Client: My target is an acyl carrier protein from Streptomyces, and the site mixes greasy side chains with acidic ones. How does a nanobody cover the first while accommodating the second?

The target sequence is: MEQNEILENILEFLAKMPGWRGEVTADTQVLDTGQLDSLGIITLMSYIEDSLKVSIPESEFRFERFSTPRSIADLVQENSDGPVVA

My starting nanobody is: QVQLVESGGGSVQAGGSLRLSCAASGSSDSHDTVGWYRQAPGKQRELVAAIEDDGRTYYADFVKGRFTISRDNAKNTVYLQMNSLKPEDTAVYYCKALDLVDDDDQVFLSYWGQGTQVTVSS

Computed backbone of the complex, before any changes:
């Protein structure tokens, strides 16, 4: 799955999240603004695993990896079975 | 030395009820979010329900109002009340805690329980 496609899926998920307020773009600082909290992260990770079929190792759970939708998409792509593992 | 211990699993007939407990030990503070997950043999682990420390909740669509997540902060325990159980609910149920630490390291801390088996016979 291409990064652009992953990013679009993440943006759509975030915008549809119950209680989501404000606009969201690829570079929105979702952690700093508090738009994405711990409940949001758990539901997002469930979405990534169930719908995008990507498993994110616990070692990747760092603020900078989740700071923007773009960084989240990069994290998902890095852990995707679709790209070449090498 | 934080540990999450699940309990309350077992075998029950379809239509029955079980209450799962997730007790945190080795921690003086409430966890930011606690979620219940399940994994049936040969299937991916999936989120069932989650609860924030402010009481906000999330339920997966397949729950359909049959399960209720709650927390007792005085006991540092999160519960999953499962009613109207179906054979499809058969799985190992795990609790997970996720804490956001916004200090110098800015990290997430996550903890998993060992799991408790739920078996629903038709």

Consultant: Every structure and outcome here comes from computational prediction, with no binding measurements behind it. Numbering is sequential along each chain, with no antibody scheme. Each design is compared with the reference, the best so far, initially your starting nanobody.

Client: What happens to binding if we go with Y58L/L100W?

Consultant: It is predicted to weaken. In CDR2, position 58 moves from target Thr43 to Leu39. In CDR3, Leu100 lies against target Asp37, Ser38, Ile41 and Phe63, while tryptophan keeps only Ile41 and a hydrogen bond to Ser38. Binder Thr33 also loses its hydrogen bonds. Neither substitution can be blamed alone.

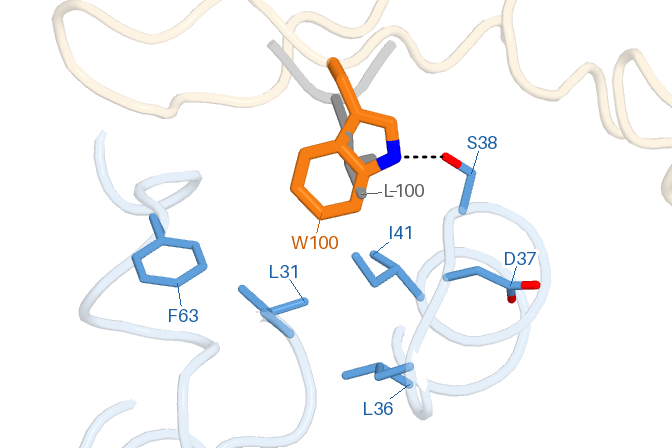
L100W near target Ser38, Ile41 and Phe63, with the old side chain gray, the new one orange and target residues blue. The close-ups each come from a single predicted structure, whose polar contacts are dashed; some don't hold up in repeat predictions, and the text doesn't count them.

Client: S110R: keep or toss, binding-wise?

Consultant: Toss; predicted binding worsens. Ser110 in CDR3 hydrogen-bonds to target Glu58. Arginine rests against Glu58 and Phe61 without forming a salt bridge, and binder Leu47 loses target Ile42. A nearby opposite charge doesn't guarantee a pairing.

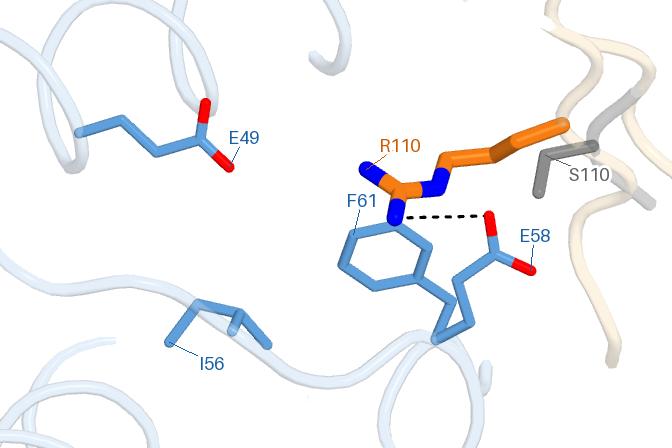
S110R with target Glu49, Glu58 and Phe61.

Client: Evaluate the effect of A50G on affinity for the target.

Consultant: There is no discernible effect on predicted affinity, so alanine stays. Either residue at this CDR2 position only grazes target Leu39 and Ile42, so the methyl probably contributes little.

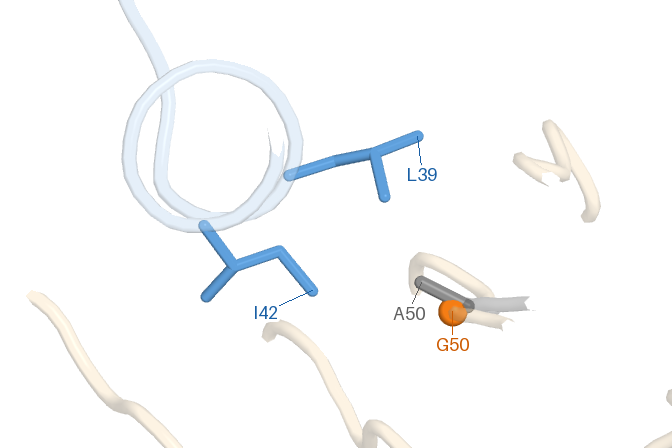
A50G beside target Leu39 and Ile42.

Client: Does V101Y make the association less stable?

Consultant: No, modelled stability is about the same. Like valine, tyrosine at this CDR3 position hardly reaches target Phe63, so the ring adds no real packing. Valine stays.

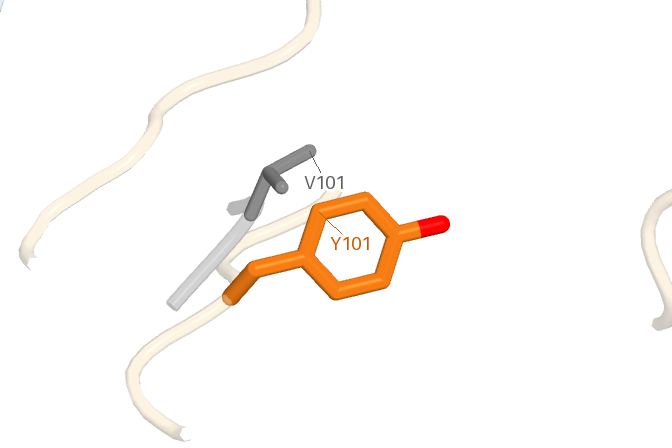
V101Y, with no target residue close enough to draw.

Client: What happens to binding with F108Y?

Consultant: Nothing really, in the prediction. Phe108 in CDR3 nestles among target Ile41, Phe61, Arg62, Phe63 and Phe66. Tyrosine keeps the first two and adds Met45, while binder Asp105 gains a salt bridge to Arg62 and binder Leu100 loses Phe63. Gains and losses seem to cancel, and phenylalanine stays.

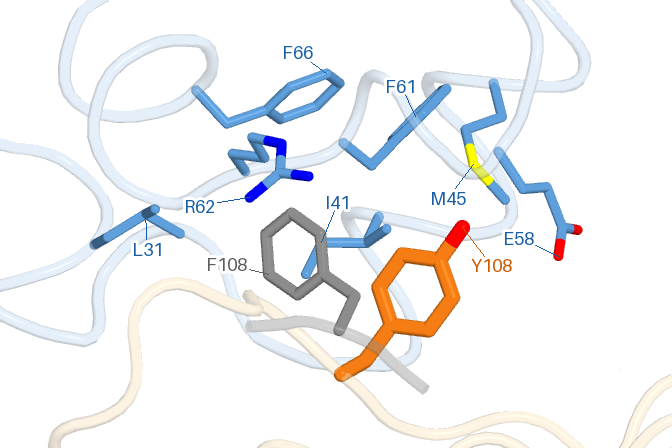
F108Y among target Ile41, Met45, Phe61 and Phe66.

Client: Q106P: keep or toss?

Consultant: Either; predicted binding is unaffected, so we retain glutamine. Proline still touches target Phe63 but, lacking an amide hydrogen, gives up this CDR3 position's backbone hydrogen bond to it. That bond appears dispensable.

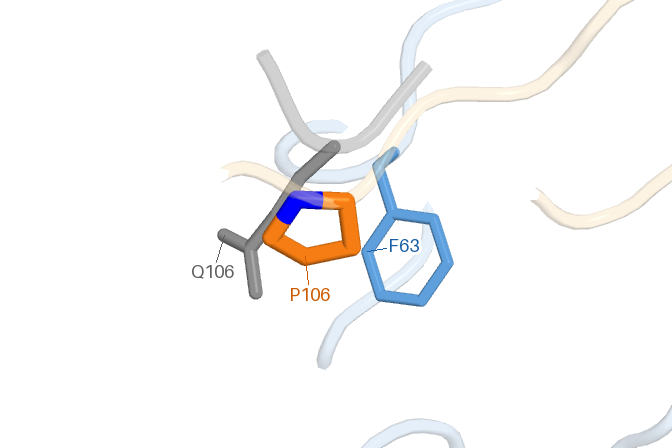
Q106P next to target Phe63.

Client: Evaluate the effect of F108T/S110N on affinity.

Consultant: Computed affinity decreases. Thr108 only brushes target Ile41 and Phe61, and Asn110 touches Glu58 and Phe61 without serine's hydrogen bond. Binder Leu100 and Gln106 also lose contacts with Phe63. Leaving the hydrophobic patch uncovered is a plausible cause, but the substitutions aren't separated.

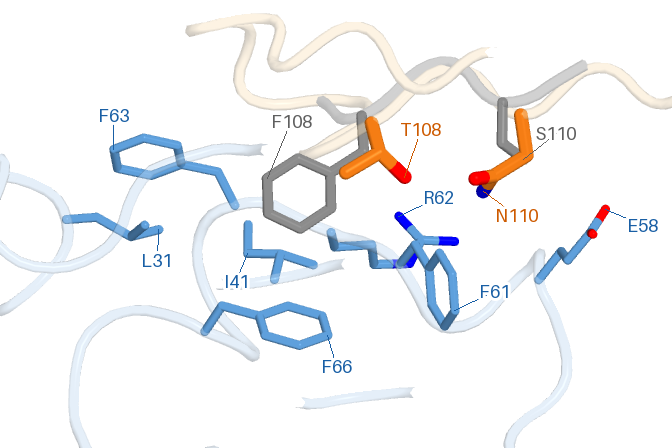
F108T/S110N with target Ile41, Glu58, Phe61 and Phe63.

Client: Does D102Y make the association less stable?

Consultant: No, it is predicted to become more stable, and this design becomes the reference. Both residues at this CDR3 position lie against target Phe63, but an aromatic ring probably suits that neighbor better than a carboxylate, which is costly to strip of water. The gain comes despite binder Gln106 losing its backbone bond to Phe63.

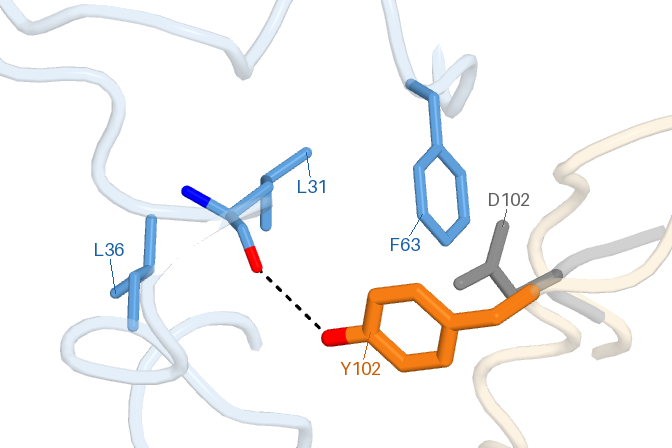
D102Y near target Leu31, Leu36 and Phe63.

Client: What happens to binding if we add F108L?

Consultant: It's roughly unchanged in the model, so Phe108 remains. In this reference the ring contacts target Ile41 and Phe61; leucine reaches those plus Arg62 and Phe66. A fairly large aliphatic side chain can apparently do the same job.

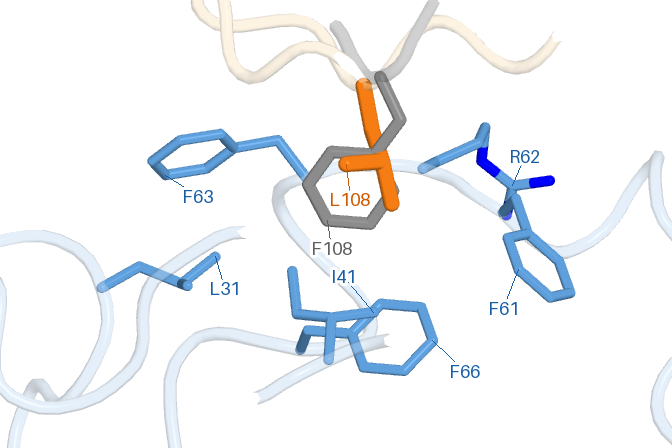
F108L among target Ile41, Phe61, Arg62 and Phe66.

Client: T33A/Q106D: keep or toss?

Consultant: Toss; binding is expected to worsen. Thr33 in CDR1 hydrogen-bonds to target Ser38 and the backbone of Leu39, and packs against both and Ile42. Alanine retains only a touch on Ser38. Asp106 gains a salt bridge to target Arg62 where glutamine has no lasting contact. I suspect the missing threonine, though the pair doesn't isolate it.

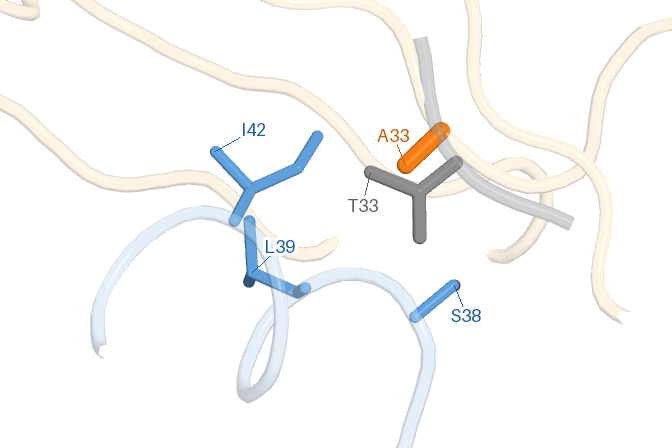
T33A with target Ser38, Leu39 and Ile42.

Client: Evaluate the effect of V107L on affinity.

Consultant: Predicted affinity is about level, so valine stays. Val107 in CDR3 just skims target Phe63, whereas leucine contacts Leu31, Ile41, Phe61, Arg62, Phe63 and Phe66 and makes a backbone hydrogen bond to Phe61. The contacts don't explain why this brings no gain.

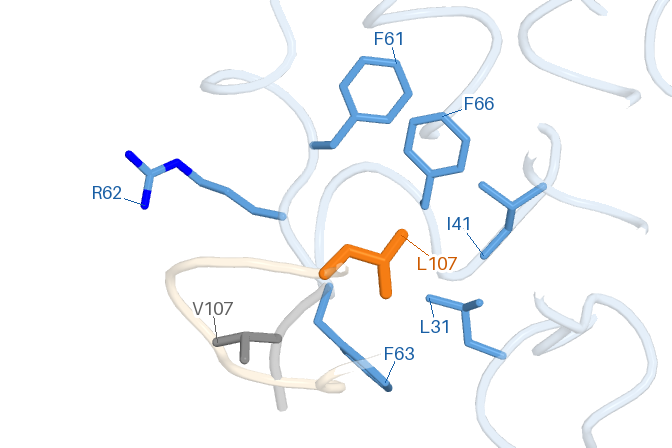
V107L among target Leu31, Ile41, Phe61, Phe63 and Phe66.

Client: Does D103S/Q106K make the association less stable?

Consultant: No, modelled stability rises, making this the new reference. Lys106 forms a salt bridge with target Asp32 and lies against Phe63, while CDR3 position 103 has no persistent contact before or after. Binder Leu98, Leu100 and Phe108 gain hydrophobic contacts, though binder Lys96 and Ser110 lose their bonds to target Glu58. A less negative loop may suit this acidic target, but the substitutions share the credit.

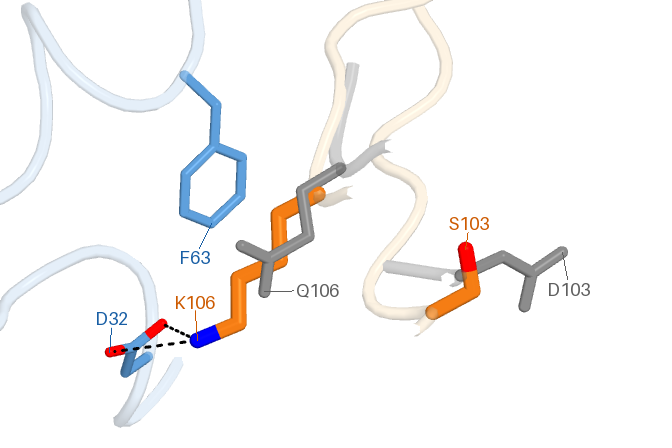
D103S/Q106K with target Asp32 and Phe63.

Client: What happens to binding with D105E?

Consultant: Predicted binding is essentially unchanged. Neither acid holds a contact with the target from this CDR3 position, and the charge is the same. Aspartate stays.

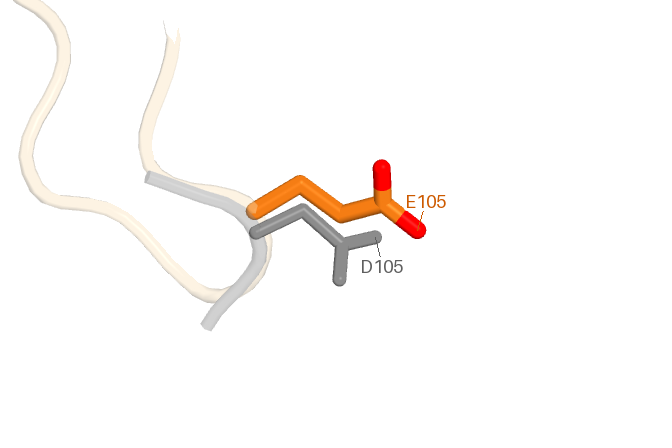
D105E, with no target residue near enough to show.

Client: F108W: keep or toss?

Consultant: Toss; predicted binding is far worse. Tryptophan keeps phenylalanine's partners except target Leu31. Binder Leu98 also loses target Phe61, and Tyr102 loses a hydrogen bond it makes in this reference to the Leu31 backbone. The larger ring may crowd its neighbors out of place.

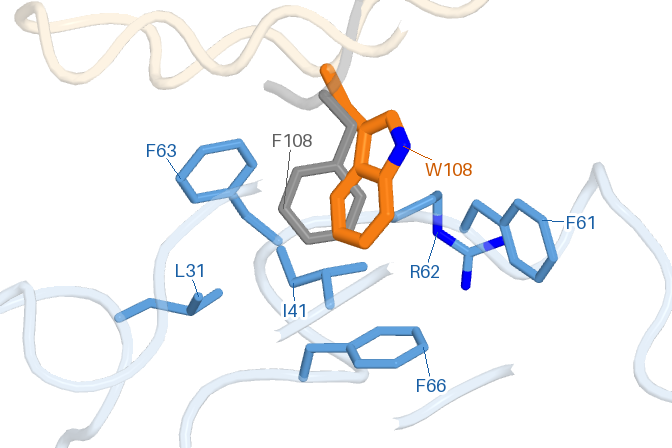
F108W among target Leu31, Ile41, Phe61 and Phe63.

Client: Evaluate the effect of L98T on affinity.

Consultant: Computed affinity falls sharply. Leu98 in CDR3 spans target Ser38, Ile41, Ile42 and Phe61; the shorter, more polar threonine reaches only Ile42. The bonds from binder Tyr102 to Leu31 and Lys106 to Asp32 disappear, and new ones from binder Asp105 and Val107 don't compensate. Leucine seems to seat the whole loop.

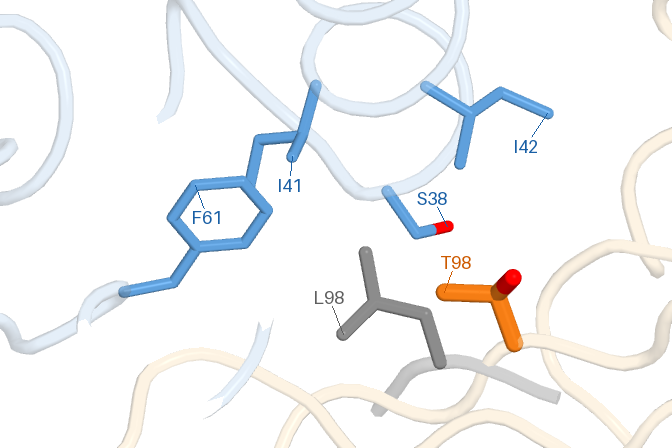
L98T with target Ser38, Ile41, Ile42 and Phe61.

Client: Does T33Q/F108G make the association less stable?

Consultant: Yes, much less in the prediction, which finds no reliable binding arrangement, so I can't describe new contacts. Glycine removes the ring covering the target's hydrophobic patch, and glutamine replaces the compact threonine bonded to target Ser38 and Leu39. Either or both could be responsible.

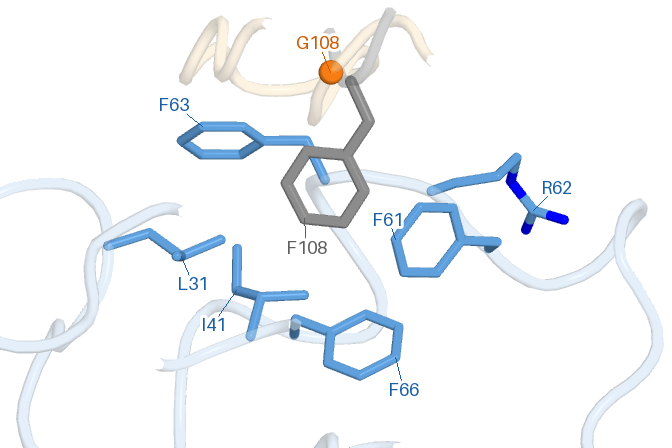
F108G laid onto the earlier design's pose, with target Ile41, Phe61, Phe63 and Phe66.

Client: What happens to binding with E52D/S110F?

Consultant: The model shows little change, so neither is carried forward. In CDR2, Asp52 touches target Leu39 and sits near the like-charged Asp37, just as glutamate does. Phe110 adds target Met45 and Glu58 to serine's Phe61 contact. Binder Lys96 regains its Glu58 salt bridge while Leu98 loses Phe61, perhaps an even trade.

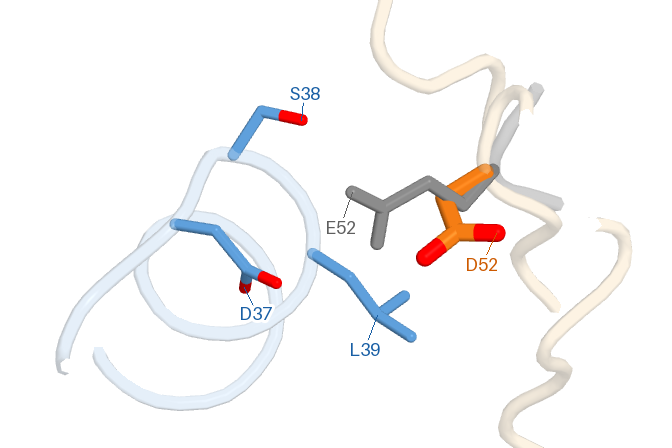
E52D beside target Asp37, Ser38 and Leu39.

Client: Which design is best overall?

Consultant: The one carrying D102Y/D103S/Q106K. It is predicted to bind far better than the start, with moderate confidence in the interface.

Its sequence is: QVQLVESGGGSVQAGGSLRLSCAASGSSDSHDTVGWYRQAPGKQRELVAAIEDDGRTYYADFVKGRFTISRDNAKNTVYLQMNSLKPEDTAVYYCKALDLVYSDDKVFLSYWGQGTQVTVSS

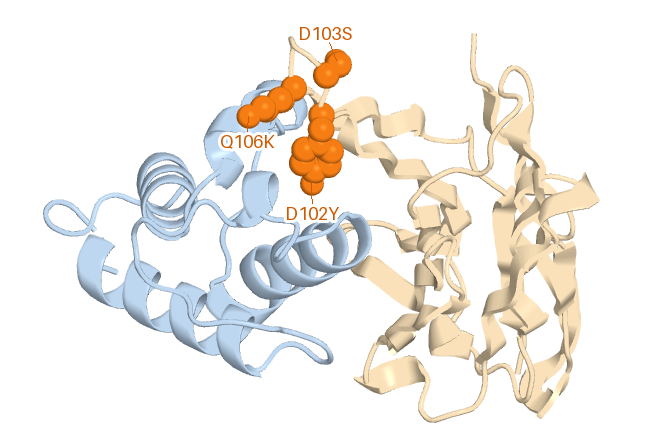
The final complex, target pale blue and binder pale orange, with side chains that differ from the start as orange spheres.

Client: So what does this target want from a binder?

Consultant: The predictions favor well-fitted hydrophobic side chains over target Ile41, Ile42, Phe61 and Phe63: leucine at binder 98, phenylalanine or leucine at 108, and tyrosine over aspartate at 102. Tyrosine at 108 is also tolerated in the starting design.

Around that core, on evidence from paired substitutions, they favor Thr33 for its hydrogen bonds to target Ser38 and Leu39, Tyr58 and Leu100 left in place, and Lys106 facing target Asp32, together with Ser103. The best design also retains binder Arg56 paired with target Asp37 and Trp112 bonded to Glu58, though neither is varied.

They argue against threonine at binder 98, tryptophan at 108 and arginine at 110, and probably against small residues at 108. The substitutions tried at 50, 101, 105 and 107 change little, and extra contacts alone don't ensure better predicted binding.